# Side-chain choices for a nanobody against Pam3 gp18

How can a binder cover exposed hydrophobic side chains while accommodating the charged groups and open backbone beside them? Burying nonpolar surface is generally favourable, but a polar group that loses its water needs a new partner. This site on the cyanophage baseplate Pam3 plug gp18 domain-containing protein presents both demands at once.

Target sequence: MALLEIPLRAEPSQALSLVLGGQDVTLRLFTRDMDDRPRLYCDLMASGVWVWRGRLCHNGQGLKLYDYLPFEGDLVFVDMQADADPQWSGLGDRWRLVWGTDADWAALLADKEEA

Starting nanobody (VHH) sequence: QLQLVESGGGLVQAGGSLRLSCTASGFSIVMGWFRQGPGKEREFVASISGRGVLTYYADSVKGRFTISRDNAKNTLYLQMNSLKSEDTAVYYCAAQKSRRLVFFADESKYGYWGKGTRVTVSS

Predicted starting complex, target first:
Amino acid sequence: MALLEIPLRAEPSQALSLVLGGQDVTLRLFTRDMDDRPRLYCDLMASGVWVWRGRLCHNGQGLKLYDYLPFEGDLVFVDMQADADPQWSGLGDRWRLVWGTDADWAALLADKEEA
Amino acid sequence: QLQLVESGGGLVQAGGSLRLSCTASGFSIVMGWFRQGPGKEREFVASISGRGVLTYYADSVKGRFTISRDNAKNTLYLQMNSLKSEDTAVYYCAAQKSRRLVFFADESKYGYWGKGTRVTVSS
């Protein structure tokens, strides 16, 4: 299976229901102002179970953090312009969210050119 | 050492189409096209991730240009439609060394460059 882009809207908070790899997923994104800057957080429910809540969204880092969690695959934010953490005003355009299975992510990394 | 060789440049009438190709000696996760017009600084055109899931375009080419890649052939493409005189430039294929899916439009993050192929759009 190939990587999938998750359609997001540029809103301070949103919730999506979708199917990823046969898993029923509820994804919640919400914004909090911390130290005079907005930060984006994520809650994820998969197959009727909350897998995590309040996960700080960093650019380029998998949201799952721990491979033992009951969610197949991982979600990664991608900054299309630079390397900044996602902000709600740019979701769906500047910042894209991508899901892939562990095999999909491993295959992407294995496509690296040998020096 | 990644080597990039562009082809497909030439003379084309305004409103016409042209497809550029870039053959790479290996794979890079993020590849892109840049261009430098007469008397101008080099500018970002389009970029694409390794599996083609993510694409990003400069506003000046959105809706007219399409970037794609064939990973089995290590080839990057730029389909240019509805060409305008301001699209006249030397087009460069470029690739990043980074394994991160970031910095799609940032020229300074591209470590490998081709020699370029010239595109001239006549009115």

All structures and outcomes here are predicted, and none rests on a measurement. Residues are numbered sequentially along each chain, without an antibody numbering scheme.

In the starting model, binder L54 lies against the target's strand residues V78, R96 and V98 and its loop residue M80. Binder Y56 hydrogen-bonds to target Q81, while binder residues 100 to 104 run along the target from V78 to D83. Each variant is ranked against the working design, meaning the best so far, which at first is the starting nanobody.

## 1. F103G

Does the F103G variant represent an improvement in predicted binding to the target?

Result: Yes, a large improvement, and it becomes the working design.

Binder F103 rests its ring on target A82 and D83. Glycine gives up that packing and instead forms backbone-to-backbone hydrogen bonds with target D79 and A82. Having no side chain and unusual torsional freedom, it probably lets the two main chains approach and pair. Elsewhere, binder L54 gains contact with target E5, and binder R99 moves from the like-charged target K112 to D111, which may also help.

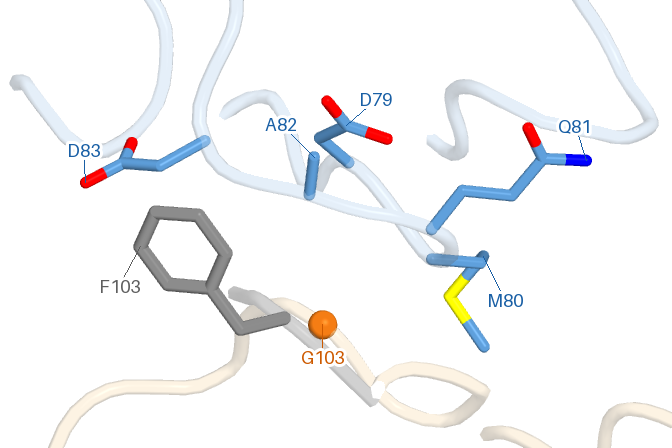
F103G beside target D79 to D83, with the old side chain in gray, the new residue in orange and the target's residues in blue. Dashes in these pictures mark polar contacts in a single prediction; some don't hold up in repeat predictions, and the text doesn't count them.

## 2. G103Q

Does G103Q favour or disfavour predicted binding?

Result: It strongly disfavours it, and G103 stays.

Binder G103 pairs with the backbone of target D79 and A82, but the glutamine variant cannot be placed reliably on the target, so its contacts are unknown. Although glutamine can form hydrogen bonds of its own, its side chain plausibly obstructs the close approach of the main chains.

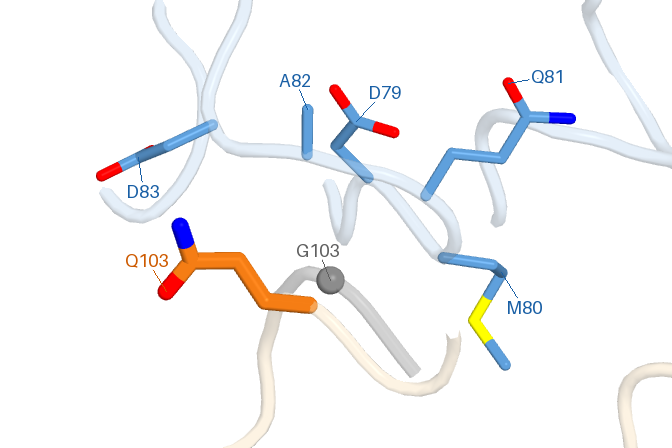
G103Q with the target segment from D79 to D83.

## 3. G103V

Would the G103V variant be expected to bind better or worse than the working design?

Result: Far worse, so the substitution is set aside.

No dependable model of the complex emerges. Valine branches at its beta carbon, which adds bulk next to the backbone and restricts its angles. Either could interfere with glycine's bonds to target D79 and A82. Polar and nonpolar replacements both fare badly, suggesting a geometric constraint.

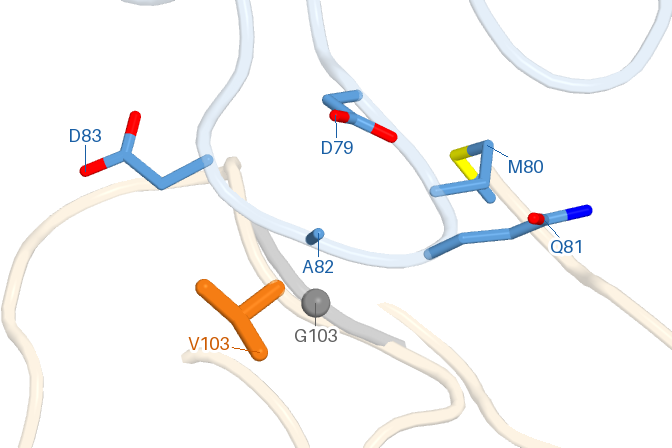
G103V alongside target D79, M80, Q81, A82 and D83.

## 4. I29V

Does the I29V variant improve modelled binding?

Result: No; it is neither better nor worse, and the working design keeps I29.

Both side chains touch L108 in a target helix, so being one carbon shorter appears to cost little. Binder R51 gains a salt bridge to target D111, while binder R99 shifts from D111 to target K112. These rearrangements bring no clear net benefit.

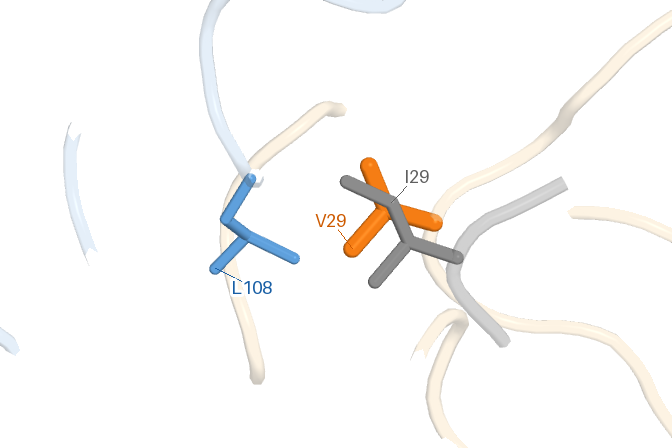
I29V next to target L108.

## 5. A105G

Is A105G predicted to favour or disfavour binding?

Result: It disfavours binding, so A105 is retained.

Alanine and glycine make the same main-chain hydrogen bond with target M80, although binder L54 loses contact with M80 in the variant. The unchanged bond cannot explain the decline. One possibility is that glycine makes the free loop more flexible and thus costlier to order, without providing any new bond in return.

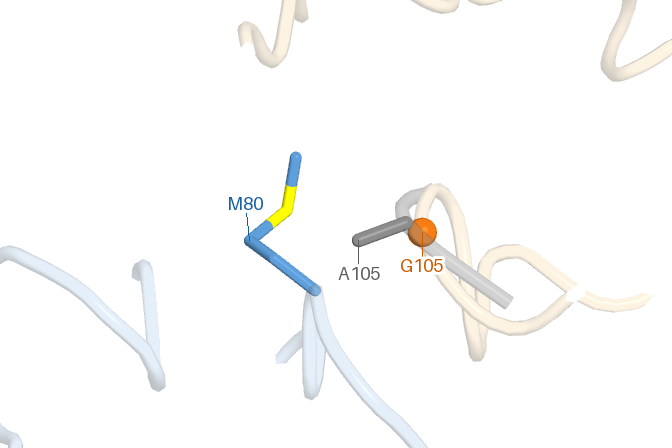
A105G beside target M80.

## 6. L54K

Would the L54K variant be expected to bind better or worse than the working design?

Result: Far worse, and leucine stays.

Binder L54 sits against target V78, M80 and V98, and also touches E5 and R96. With lysine, the binding arrangement is too uncertain to interpret. A likely difficulty is that lysine brings a positive charge onto a largely nonpolar patch, close to the positive target R96.

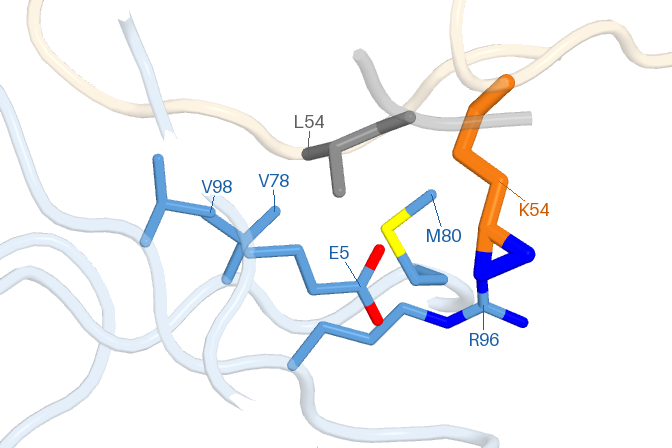
L54K among target E5, V78, M80, R96 and V98.

## 7. R100G

Does the R100G variant represent an improvement in computed binding?

Result: No, a regression, and R100 is kept.

Binder R100 forms a salt bridge with D83 in a target loop. Glycine has no lasting contact with the target, and the neighbouring binder R99 also loses its contact with target D111. The missing charge pair is a likely cause, though added flexibility could contribute.

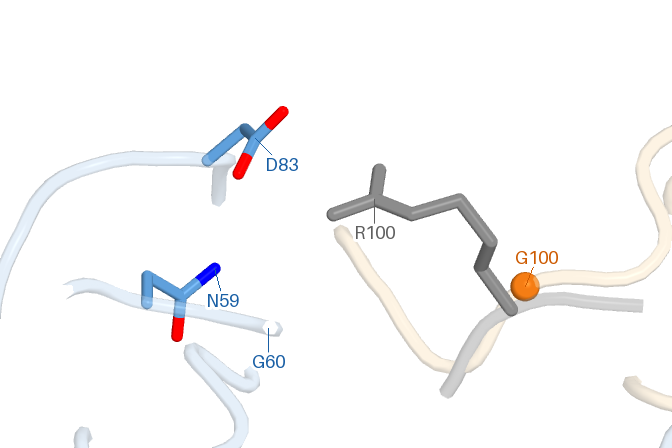
R100G with target N59, G60 and D83.

## 8. Y56F

Does Y56F favour or disfavour modelled binding?

Result: It disfavours it, so tyrosine remains.

Binder Y56 lies against target M80, Q81 and D93 and hydrogen-bonds to Q81. Phenylalanine preserves the packing with M80 and Q81 but loses both the hydrogen bond and the D93 contact. Because the residues differ only by a hydroxyl, that group appears useful against these polar loop residues.

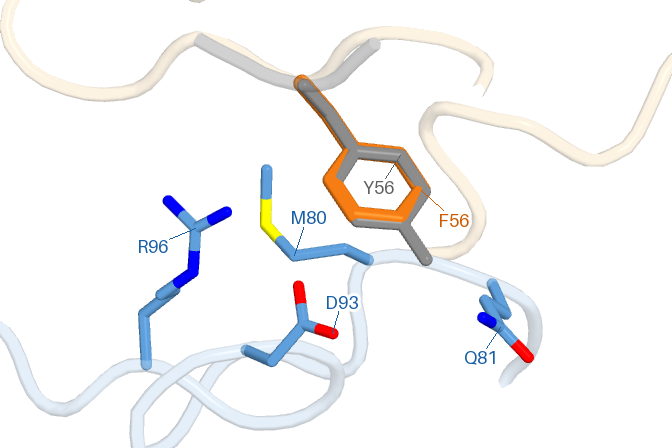
Y56F near target M80, Q81, D93 and R96.

## 9. G103P

Is the G103P variant predicted to bind better or worse than the working design?

Result: Far worse, leaving the working design unchanged.

The prediction gives no trustworthy placement for this variant. Proline has no backbone NH to donate, and its ring locks a main-chain angle. It is therefore unlikely to reproduce glycine's pairing with target D79 and A82, consistent with the geometric constraint inferred from glutamine and valine.

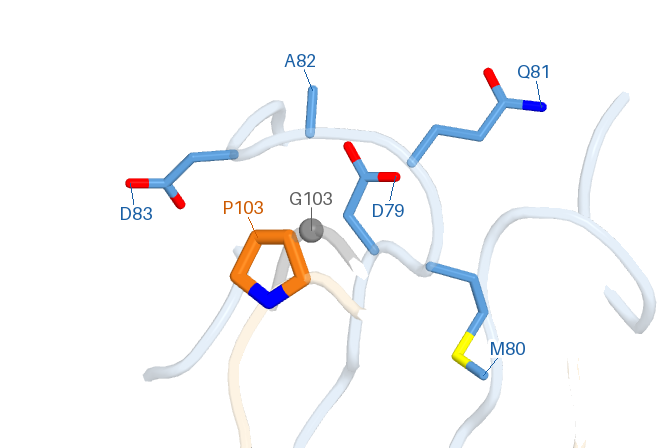
G103P beside target residues D79 through D83.

## 10. Q96R

Does the Q96R variant improve predicted binding?

Result: No, it is a large regression, and binder Q96 stays.

Neither glutamine nor arginine at binder position 96 makes a persistent target contact. The only contact lost is between binder L54 and target E5, which does not readily explain so large an effect. The longer, charged side chain might disturb the binder's own loop conformation.

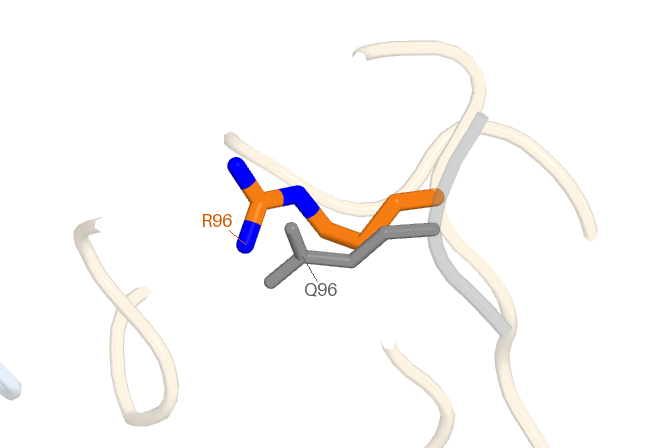
Q96R in the binder, with no target residue near enough to be drawn.

## 11. R51L

Is R51L expected to favour or disfavour binding?

Result: It does neither, so the substitution is not carried forward.

Binder R51 touches target M1, whereas leucine reaches target L3 and L108. Meanwhile, binder L101 loses its own contact with L108. The hydrophobic packing gained may simply balance the packing lost.

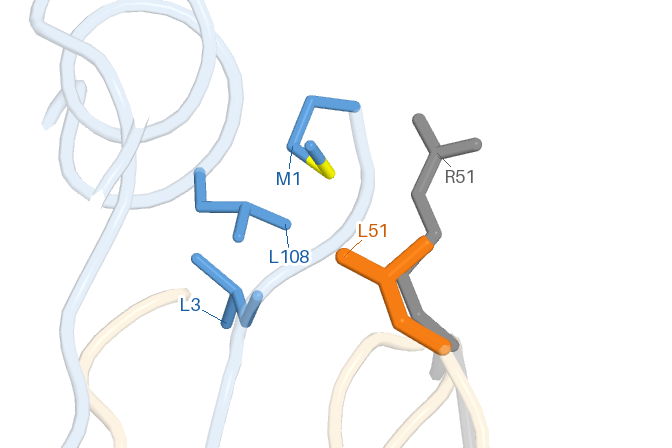
R51L with target M1, L3 and L108.

## 12. R100S

Would the R100S variant be expected to bind better or worse than the working design?

Result: Worse, and arginine is retained.

Serine holds no stable target contact, so the salt bridge to target D83 disappears, as does binder R99's contact with target D111. A new salt bridge between binder K62 and target D93 does not make up the difference. Since serine and glycine both fall short, the loss of arginine's charge and reach is a better explanation than flexibility alone.

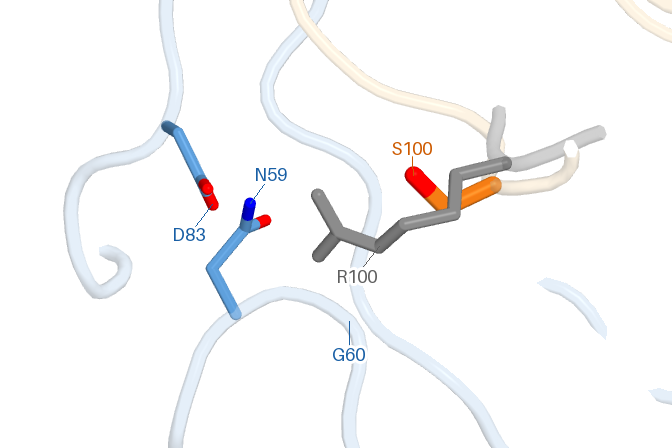
R100S near target N59, G60 and D83.

## 13. I29E

Does the I29E variant represent an improvement in modelled binding?

Result: Yes, an improvement, and E29 joins G103 in the working design.

Glutamate lies against target L108 just as isoleucine does, so the contacts do not explain the gain. Its methylene groups may preserve the packing while its carboxylate stays in water or interacts at longer range, an option that isoleucine and valine lack.

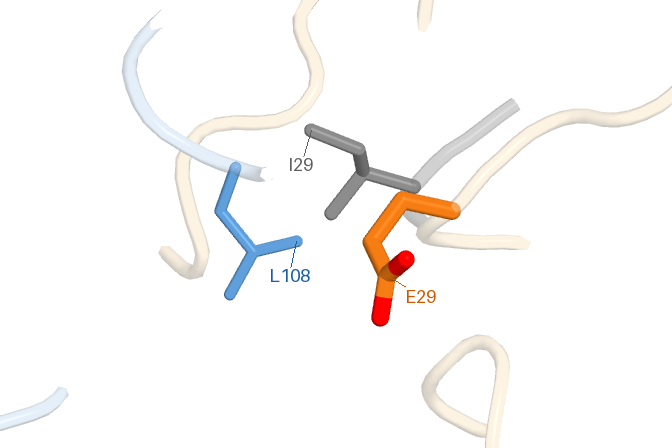
I29E beside target L108.

## 14. L54G

Does L54G favour or disfavour computed binding?

Result: It strongly disfavours it, and L54 is kept.

Leucine's packing with target E5, V78, M80, R96 and V98 shrinks to a glancing contact with R96. Binder V53 shifts from target L3 to M80, but apparently cannot stand in for the missing side chain. The hydrophobic strand surface is probably left poorly covered.

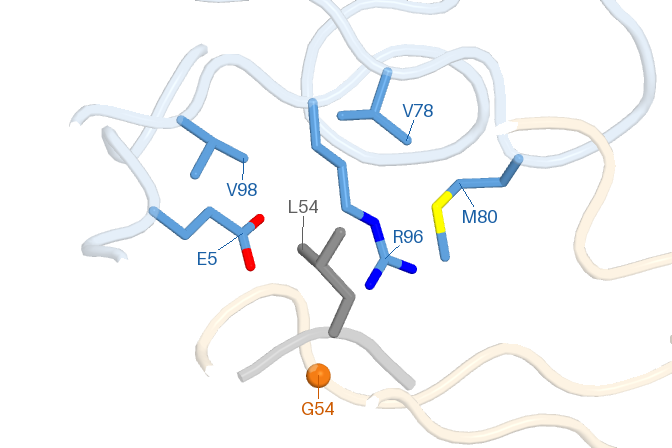
L54G with target E5, V78, M80, R96 and V98.

## 15. L54E

Is the L54E variant predicted to bind better or worse than the working design?

Result: Far worse, so it is set aside.

Glutamate forms a salt bridge with target R96 and still touches V98. However, it sits near the like-charged target E5 and gives up V78 and M80, while binder V53 loses target L3. The new charge pair seems insufficient to repay the repulsion and the lost hydrophobic packing.

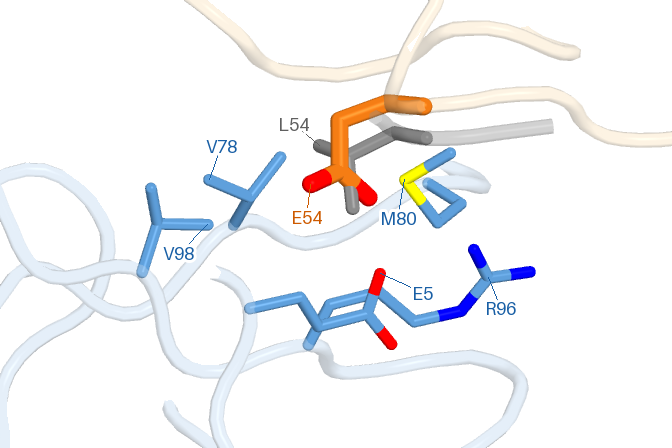
L54E among target E5, V78, M80, R96 and V98.

## 16. L54M

Does the L54M variant improve predicted binding?

Result: No, it is a large regression, and leucine remains.

Methionine keeps the contacts with target V78, M80, R96 and V98, losing only E5. That difference hardly accounts for the size of the decline. Together with the lysine, glycine and glutamate variants, it suggests that the patch needs leucine's compact, branched shape as well as its nonpolar character.

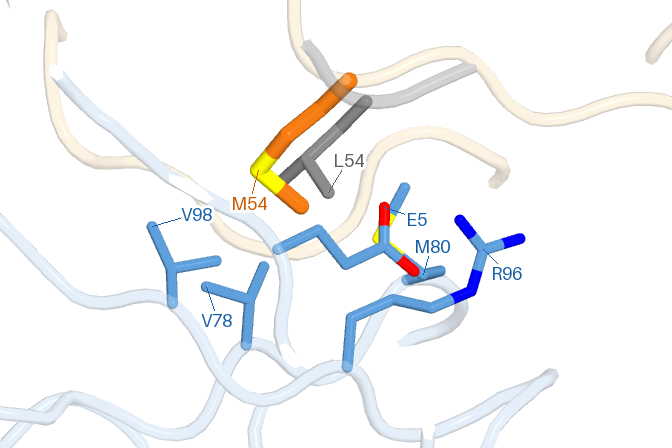
L54M beside target E5, V78, M80, R96 and V98.

## 17. R51D

Is R51D predicted to favour or disfavour binding?

Result: It favours binding, and D51 enters the working design.

Before this substitution, binder R51 only grazes target A2. Aspartate forms a hydrogen bond to the backbone of target L3, although binder L54 loses contact with target M80. A short carboxylate is well suited to accepting a bond from an exposed backbone NH. Leucine also removes the positive charge but brings no gain, so the benefit probably comes from the new bond or the negative charge.

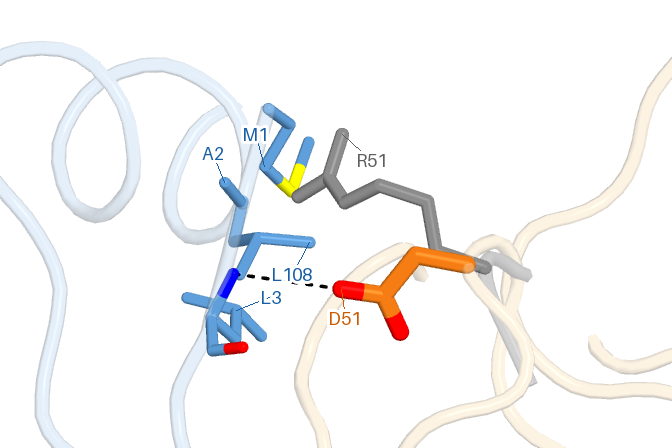
R51D with target M1, A2, L3 and L108.

## The overall best design

The highest-ranked design carries I29E, R51D and F103G. It is predicted to bind far better than the starting nanobody, and its interface is modelled with confidence.

Final sequence: QLQLVESGGGLVQAGGSLRLSCTASGFSEVMGWFRQGPGKEREFVASISGDGVLTYYADSVKGRFTISRDNAKNTLYLQMNSLKSEDTAVYYCAAQKSRRLVGFADESKYGYWGKGTRVTVSS

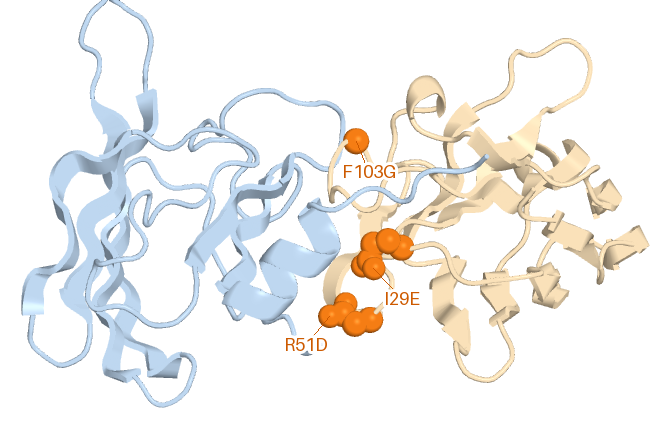
The whole final complex, with the target in pale blue, the binder in pale orange and the side chains that differ from the start as orange spheres.

## What this target wants from a binder

The predictions favour a binder loop that pairs its backbone with target D79, M80 and A82, through binder G103, F104 and A105. Glycine is strongly preferred at 103, whereas alanine does better than glycine at 105. They also favour leucine at binder position 54, covering target V78 and V98 between the charged E5 and R96.

Around this centre, the models prefer polar side chains with specific partners: binder Y56 with its hydroxyl for target Q81, binder R100 for target D83, and binder D51 for the backbone of target L3. Glutamate is favoured at binder position 29, for reasons that remain unclear.

The predictions argue most strongly against bulk or rigidity at binder position 103, against charge, lost bulk or even methionine at 54, and against arginine at 96, although that position makes no lasting contact with the target.